Scientist: The target is a methyltransferase type 11 domain-containing protein from Bilateria.

Target sequence: MRWALKKRGFRVLEINRWSEKQYDAVYCLNLLDRCDEPLTILQQIKTTLKPGGKVIIAIVLPVHQYVESKYPNHLPKQWLPIKGCTFEEQSNSFINDVLHPAGFTVEKWTRLPYLCEGDIQQAYYWLDDAVFIAKINS

Starting minibinder: QRRSIREIIKEAFDDMDDDMVDLVAALFALALKSAYSGGSSSKIVVYELEDDNGFNQVAIAFLSSDDDDDDDDDQ

Here is the predicted structure of the unmutated complex.
């Protein structure tokens, strides 16, 4: 993977400097449920998208926010205000209660089931990724 | 219903060349794997994707790092 990135001329940026540039496309990939300040990240995405630019946001639903570096309880500083119990309920809530209030319009979204490596209880788990194609309002 | 990562990317960006679509799809798959691989140190990584036509892209993902990894010089 890393070799392929170098072959294409990818450049690794520091987390505190990526928002100094403007982009036509942003890919926010399974980050919002794993970071300390997901709402802050959304605002940074909004400020870095060029007019006409789009973001692809992927998040596993139903959500379980978990910040690996925050010992001992792994709790985020900012909570996503996602409501509902099912994948479909939370997908709608993510659009209406998170993305729209943050200033995004969702053009399309889909469910992306993903088979991932599991733990000692089960070798593999199916995860339901919700993937949203969005743009800045107006 | 049976959308692939590639199809999602092409739907958002229908002019993107297939090599770039493959690369973005690979980052997507890696982010999914890293989120559920368990146990390793993970950190937010930001990749800027070059485009010859001035189409600027950035991927922000939570990825596992490995212990012999490349933070020797940064620490």
């Amino acid at each position: 993977m890393r070799w392929a990135l170098k072959k294409r001329g990818f450049r690794v940026l520091e987390i505190n400097r990526w928002s100094e540039k403007q982009y036509d496309a942003v890919y926010c990939l399974n980050l919002l449920d794993r970071c300390d300040e997901p709402l802050t990240i959304l605002q940074q995405i909004k400020t870095t998208l060029k007019p006409g630019g789009k973001v692809i946001i992927a998040i596993v639903l139903p959500v379980h926010q978990y910040v690996e570096s925050k010992y001992p309880n792994h709790l985020p500083k900012q909570w996503l205000p996602i409501k509902g119990c099912t994948f479909e309920e939370q997908s709608n809530s993510f659009i209406n209660d998170v993305l729209h209030p943050a200033g995004f319009t969702v053009e399309k979204w889909t469910r992306l089931p993903y088979l991932c490596e599991g733990d000692i209880q089960q070798a593999y788990y199916w995860l339901d990724d919700a993937v949203f194609i969005a743009k800045i309002n107006s | 219903q049976r959308r692939s990562i590639r199809e999602i990317i092409k739907e958002a960006f229908d002019d993107m060349d297939d090599d770039m679509v493959d690369l973005v799809a690979a980052l997507f798959a890696l982010a999914l794997k890293s989120a559920y691989s368990g146990g390793s140190s993970s950190k937010i990584v930001v990749y800027e994707l070059e485009d010859d036509n001035g189409f600027n892209q950035v991927a922000i993902a939570f990825l596992s790092s490995d212990d012999d990894d490349d933070d020797d010089d940064d620490q």

Colleague: The structures and effects we discuss are a model's predictions, plausible but unverified by measurement.

Scientist: The binder's Phe28 sits against the target's Leu29, Ala58, Leu112 and Val131, while Ala59 meets target Tyr27 and Ala61 grazes Leu29. Could you tell me whether p.Phe28Trp/p.Ala59Val/p.Ala61Ile improves affinity?

Colleague: Yes, predicted affinity improves, and this becomes the working design. Trp28 also reaches target Ile56, Val59 stays on Tyr27, and Ile61 settles against Leu29. Larger side chains probably fill this hydrophobic patch better, though none is tested separately.

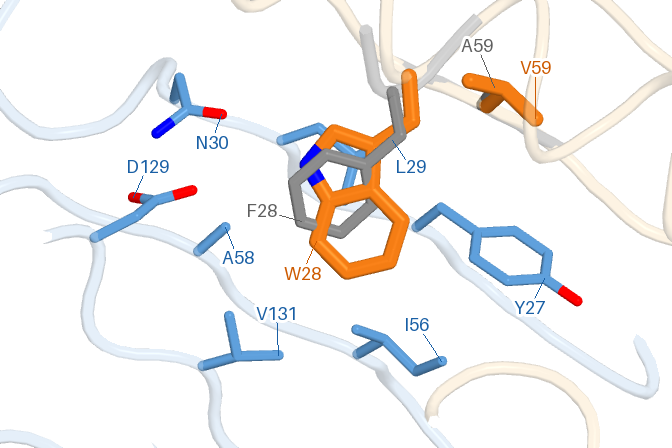
p.Phe28Trp/p.Ala59Val near target Tyr27, Leu29 and Ile56, with old side chains gray, new ones orange and target residues blue. The close-ups each come from a single predicted structure, whose polar contacts are dashed; the text follows the consensus of the predictions, so the two can differ.

Scientist: Characterise p.Ile8Val/p.Ile44Arg/p.Val58Ile. Ile8 touches the target's Thr110, Leu112 and Val131; Ile44 its Ile15 and Leu31; Val58 its Trp18, Tyr23 and Val26.

Colleague: Predicted binding is impaired. Val8 trades its partners for target Ile133, Arg44 puts a charge beside hydrophobic residues, and Ile58 adds bulk without new partners. Any could contribute.

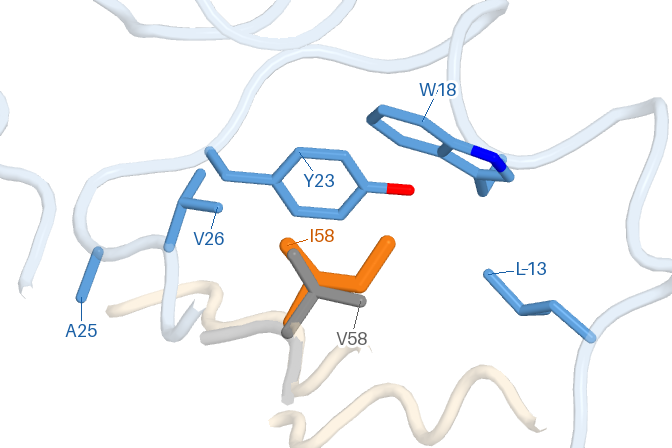
p.Val58Ile beside target Trp18, Tyr23 and Val26.

Scientist: In the binder's strands, Val46 touches target Leu13 and Trp18, Gln57 hydrogen-bonds to Tyr27, and Ile60 contacts Trp18 and Leu31. Does p.Val46Ala/p.Gln57Pro/p.Ile60Val favour or disfavour binding?

Colleague: It strongly disfavours binding in the model. Ala46 keeps its partners, but Pro57 loses target Tyr27, and Val60 loses Ile60's backbone bonds to Tyr27 and Leu29. Strand pairing with the target probably suffers.

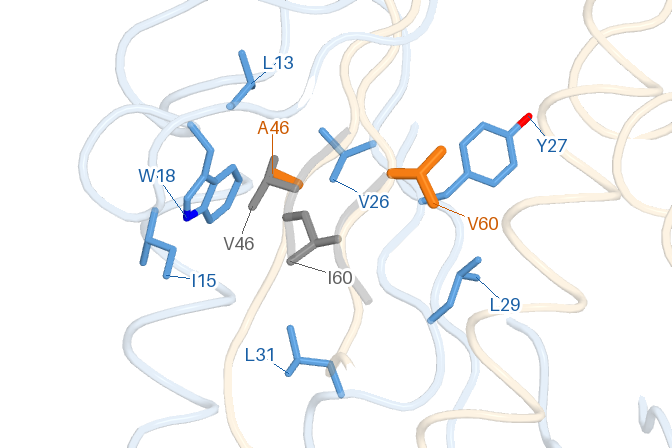
p.Val46Ala/p.Ile60Val near target Leu13, Trp18 and Leu31.

Scientist: Does p.Gln57Pro/p.Asp74Arg make a weaker binder? Gln57 lies on target Ala25 and Tyr27; Asp74 has no stable partner.

Colleague: Yes, it is predicted to be weaker. Pro57 shifts to target Tyr23 and Asp24, while Arg74 stays free. Proline, which lacks a backbone NH and suits strands poorly, is the likelier cause.

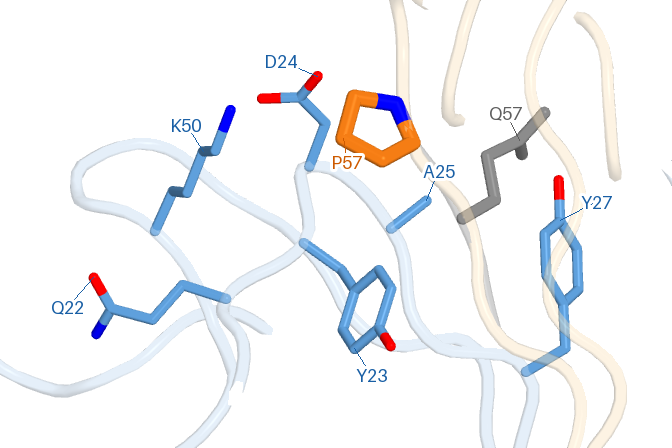
p.Gln57Pro near target Tyr23, Asp24, Ala25 and Tyr27.

Scientist: Does p.Gly38Pro/p.Ile44Met reduce affinity? Gly38 is in a loop without lasting contacts, and Ile44 rests on target Ile15 and Leu31.

Colleague: No, predicted affinity seems steady, so the working design stays. Pro38 meets target Tyr125, and Met44 keeps isoleucine's partners, apparently an adequate hydrophobic replacement.

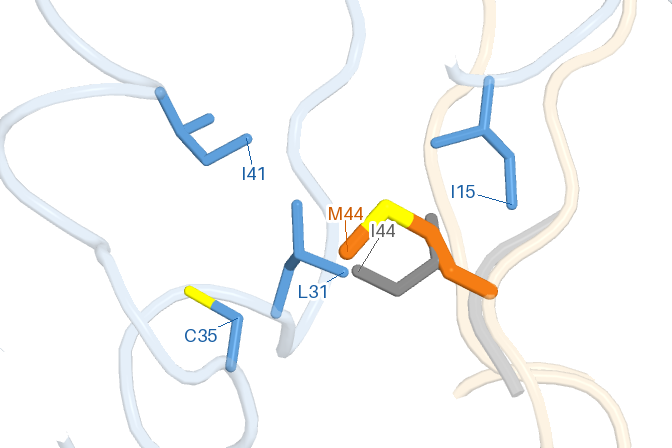
p.Ile44Met beside target Ile15 and Leu31.

Scientist: True or false: p.Gly38Pro/p.Ser41Pro strengthens binding. Of these loop residues, only Ser41 brushes the target, at Glu68.

Colleague: False; modelled binding is essentially unchanged. The prolines only skim target Glu117, Tyr125 and Glu68, so this loop probably contributes little.

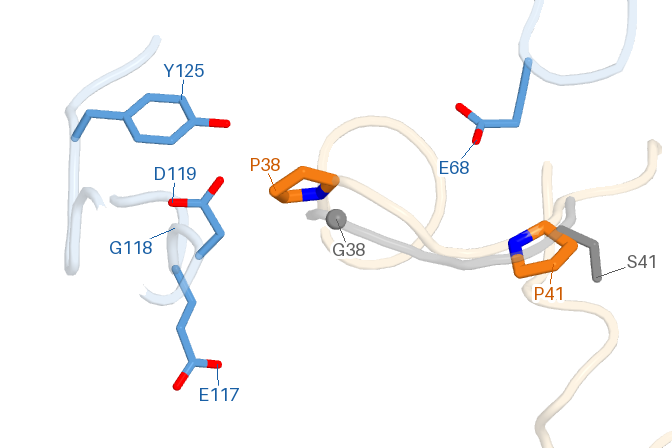
p.Gly38Pro/p.Ser41Pro near target Glu68, Glu117 and Tyr125.

Scientist: Phe62 lies against target Leu31 and Arg34, while Arg2 and Asp22 have no regular partners. Can you say whether p.Arg2Gln/p.Asp22Tyr/p.Phe62Ala improves affinity?

Colleague: No, predicted affinity drops. Gln2 and Tyr22 remain unengaged, Ala62 hardly reaches the target, and binder Tyr36 loses its hydrogen bond to target Asn30. Alanine may be too small here, but it isn't isolated.

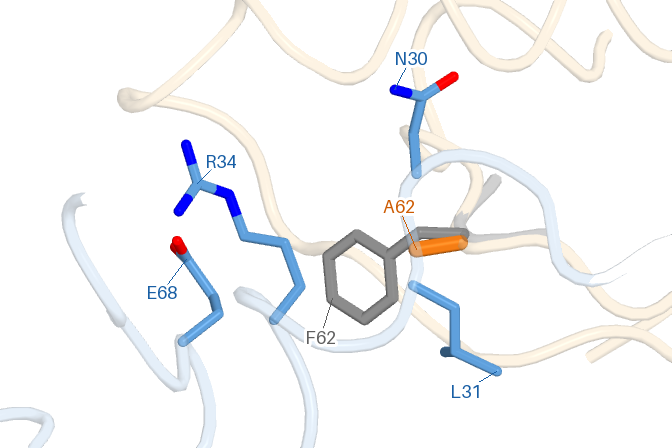
p.Phe62Ala near target Asn30, Leu31 and Arg34.

Scientist: How would you characterise p.Arg2Phe/p.Gln75Lys? Neither terminal residue holds on to the target.

Colleague: Predicted binding is about unchanged. Neither replacement finds a partner. Binder Asp17 loses its salt bridge to target Arg8, suggesting that pairing is dispensable.

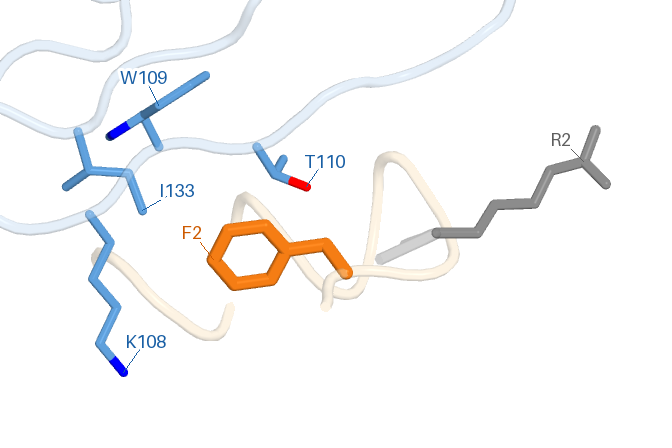
p.Arg2Phe near target Lys108, Trp109 and Thr110, with the old binder overlaid on the new pose.

Scientist: Comment on p.Asp17Thr/p.Glu50Lys/p.Phe55Pro: favourable or not? Asp17 pairs with target Arg8, Glu50 bonds to Gly9's backbone, and Phe55 covers Asp24 and Ala25.

Colleague: It is predicted to disfavour binding heavily. Thr17 disengages, Pro55 loses target Ala25, and Lys50 keeps the backbone bond but approaches target Arg11. Charge repulsion and proline just before a binder strand are plausible causes.

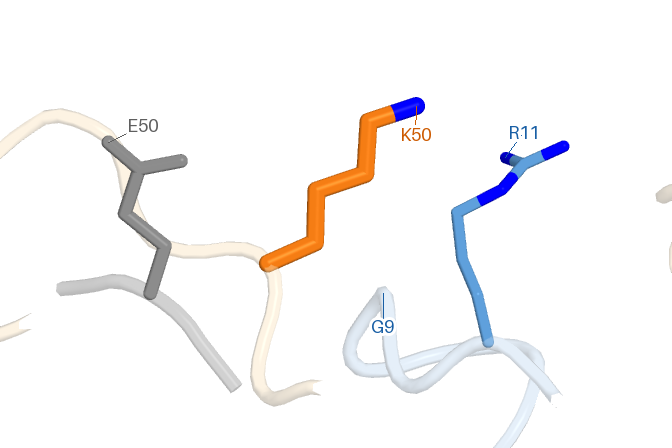
p.Glu50Lys near target Gly9 and Arg11.

Scientist: Glu48 forms salt bridges with target Arg11 and Lys21, and Val58 nestles against Trp18, Tyr23 and Val26. Does p.Glu48Asp/p.Val58Ile weaken the binder?

Colleague: Yes, the model makes it weaker. Asp48 keeps the salt bridges and Ile58 keeps valine's neighbours, so their contacts don't explain it. Ile58 does recur from an earlier weakened mutant, hinting at limited room.

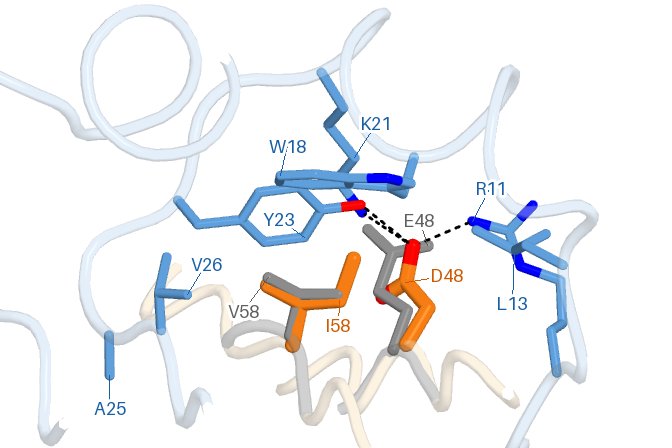
p.Glu48Asp/p.Val58Ile near target Arg11, Trp18, Lys21 and Tyr23.

Scientist: Does p.Tyr47Phe/p.Leu49Tyr/p.Ile60Met reduce affinity? Tyr47 touches target Phe10 and Val12, Leu49 touches Phe10, and Ile60 sits against Trp18 and Leu31.

Colleague: Yes, predicted affinity seems to fall sharply. Phe47 adds target Leu5, Tyr49 adds Gly9, and Met60 exchanges Leu31 for Cys28 and Ile45. Flexible methionine may fit worse than branched, strand-favouring isoleucine, though Tyr49 could also be responsible.

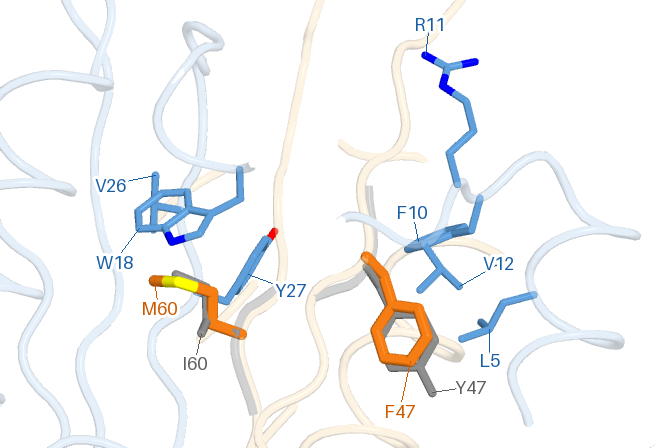
p.Ile60Met/p.Tyr47Phe near target Phe10, Val12 and Trp18.

Scientist: True or false: p.Ile5Met/p.Glu50Asp/p.Val59Arg strengthens binding. Ile5 meets target Leu112, Glu50 bonds to Gly9, and Val59 leans on Tyr27.

Colleague: False; predicted binding is far weaker. The model cannot place this binder reliably, so its contacts are unknown. Arginine's charge in the hydrophobic region around target Tyr27 is one possible explanation.

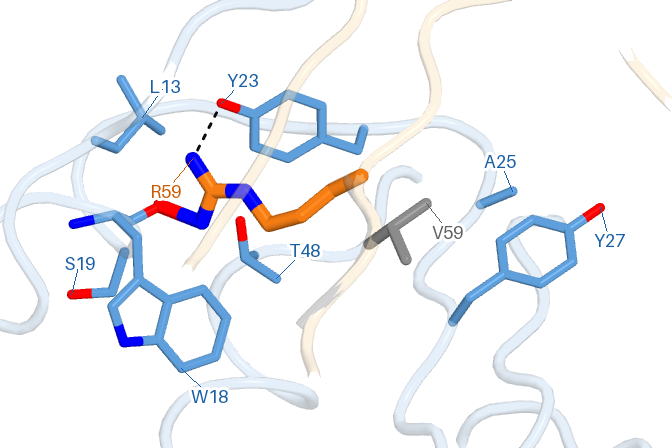
p.Val59Arg with target Trp18, Tyr23 and Tyr27.

Scientist: Arg3 touches target Thr110, Asp19 brushes Trp3 and Arg8, and Tyr47 contacts Phe10 and Val12. Could you tell me whether p.Arg3Gln/p.Asp19Ser/p.Tyr47Phe improves affinity?

Colleague: No, computed affinity is steady. Gln3 lets go, Ser19 hydrogen-bonds to target Arg8, and Phe47 retains Val12. The tyrosine hydroxyl looks expendable, which points to Tyr49 or Met60 for the earlier loss.

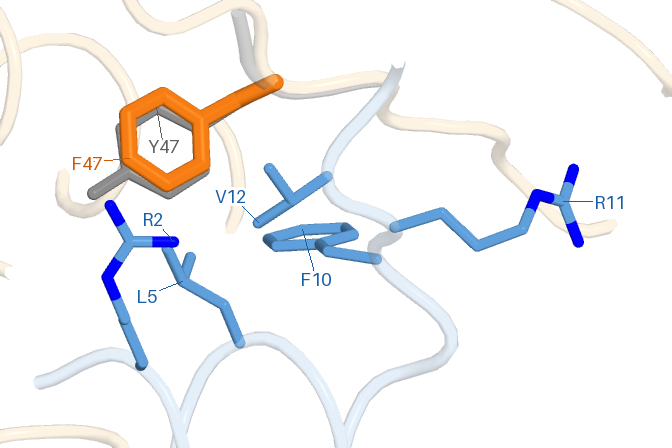
p.Tyr47Phe beside target Phe10 and Val12.

Scientist: Characterise p.Ala31Leu/p.Asp52Ala/p.Gln75Arg. Ala31 just reaches target Leu29, Asp52 grazes Lys7, and Gln75 is free.

Colleague: Predicted binding is severely impaired. Ala52 and Arg75 lack steady contacts, while Leu31 presses on target Leu29 and Asn30. The binder shifts, taking its Ile8 off target Thr110 and Val131. Leucine may be wedging the second helix out of place.

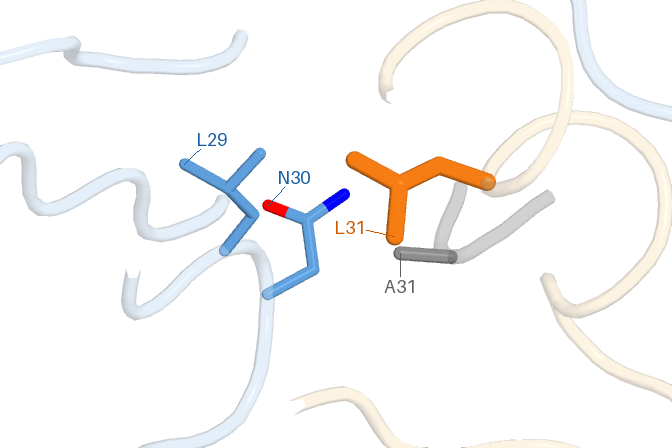
p.Ala31Leu against target Leu29 and Asn30.

Scientist: Does p.Phe55Gly/p.Asn56Arg/p.Val58Ile favour binding? Phe55 covers target Asp24 and Ala25, Asn56 hydrogen-bonds to their backbone and to Lys50, and Val58 meets Trp18, Tyr23 and Val26.

Colleague: It strongly disfavours predicted binding. Gly55 retains little contact, Ile58 loses target Val26, and Arg56 drops the Ala25 and Lys50 bonds while nearing the positive Lys21. Together they probably loosen this end of the strand.

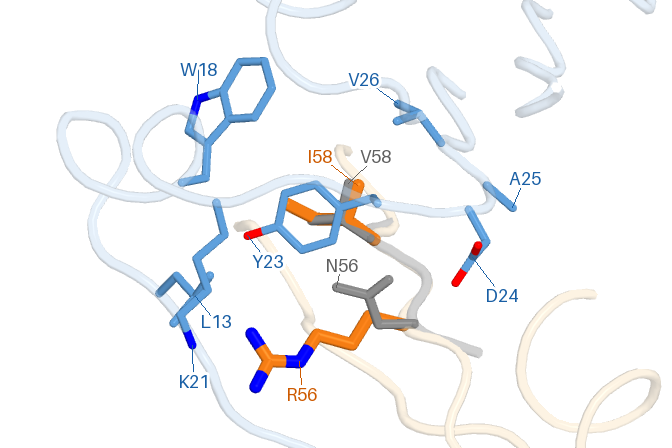
p.Asn56Arg/p.Val58Ile near target Lys21, Tyr23, Asp24 and Ala25.

Scientist: Does p.Met20Lys/p.Phe62Asn make a weaker binder? Met20 touches target Arg8, and Phe62 touches Leu31 and Arg34.

Colleague: No, a stronger one is predicted, and it becomes the working design. Lys20 has no stable partner, Asn62 keeps target Arg34, and binder Tyr36 gains a hydrogen bond to target Val60's backbone. Polar asparagine may suit Arg34 where alanine offered little, but neither substitution can be credited alone.

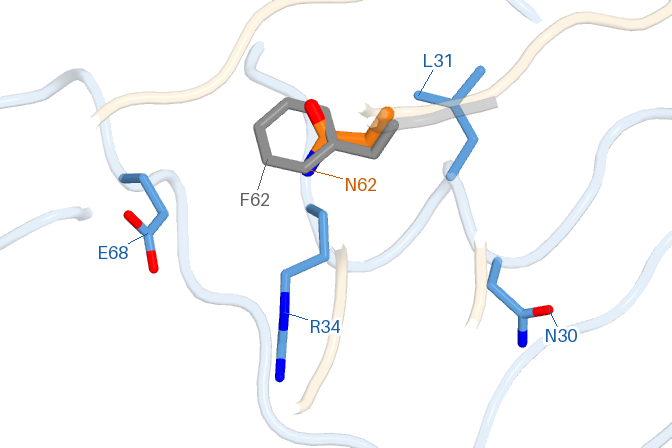
p.Phe62Asn near target Asn30, Leu31 and Arg34.

Scientist: Does p.Met16Leu/p.Gln57Pro reduce affinity? Met16 skims target Tyr27, while Gln57 hydrogen-bonds to it and touches Ala25.

Colleague: Yes, predicted affinity seems to decrease. Leu16 remains marginal, and Pro57 touches target Tyr27 without the hydrogen bond. Every Pro57 mutant fares worse, which implicates the proline.

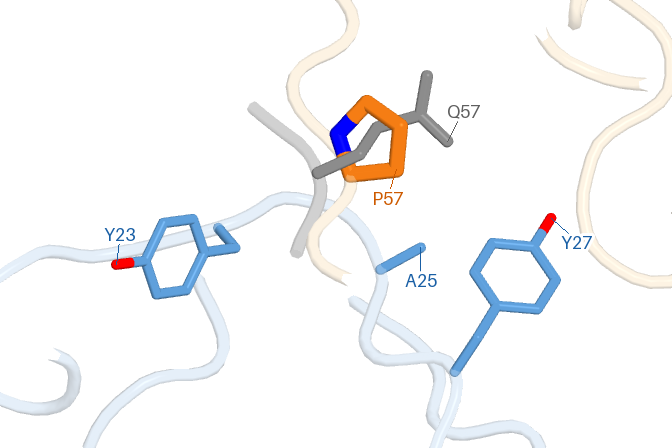
p.Gln57Pro near target Tyr23, Ala25 and Tyr27.

Scientist: Which design is best overall?

Colleague: The one carrying p.Met20Lys/p.Phe28Trp/p.Ala59Val/p.Ala61Ile/p.Phe62Asn, predicted to bind far better than the start.

Its sequence: QRRSIREIIKEAFDDMDDDKVDLVAALWALALKSAYSGGSSSKIVVYELEDDNGFNQVVIINLSSDDDDDDDDDQ

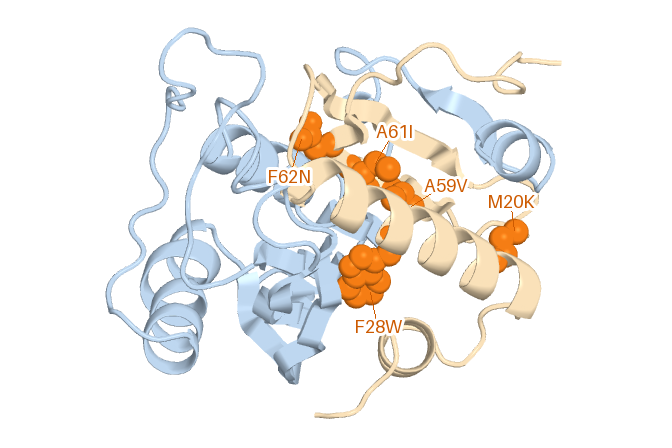
The final complex, target pale blue and binder pale orange, with side chains that differ from the start as orange spheres.

Scientist: What does this target want from a binder?

Colleague: The predictions favour binder strands that pair backbone to backbone with the target: positions 46 and 48 with its Leu13 and Arg11, and 56, 58 and 60 with its stretch from Asp24 to Leu29. They favour branched hydrophobic side chains at 46 and 58 to 61, with valine at 58 and isoleucine at 60. From the helices, Ile8 and a large aromatic at 28 cover the target's hydrophobic surface around Leu112 and Val131, with alanine kept at 31.

Among polar contacts, they favour Glu48 facing target Arg11 and Lys21, Gln57 bonding to Tyr27, and Tyr36 and Asn62 near Arg34. The binder's termini and its loop at 38 to 41 look tolerant. Proline at 57 is the clearest thing to avoid. More tentatively, since substitutions come in groups, avoid extra bulk at 31 or 58, arginine at 44 or 59, and positive charges at 50 or 56, beside the target's own.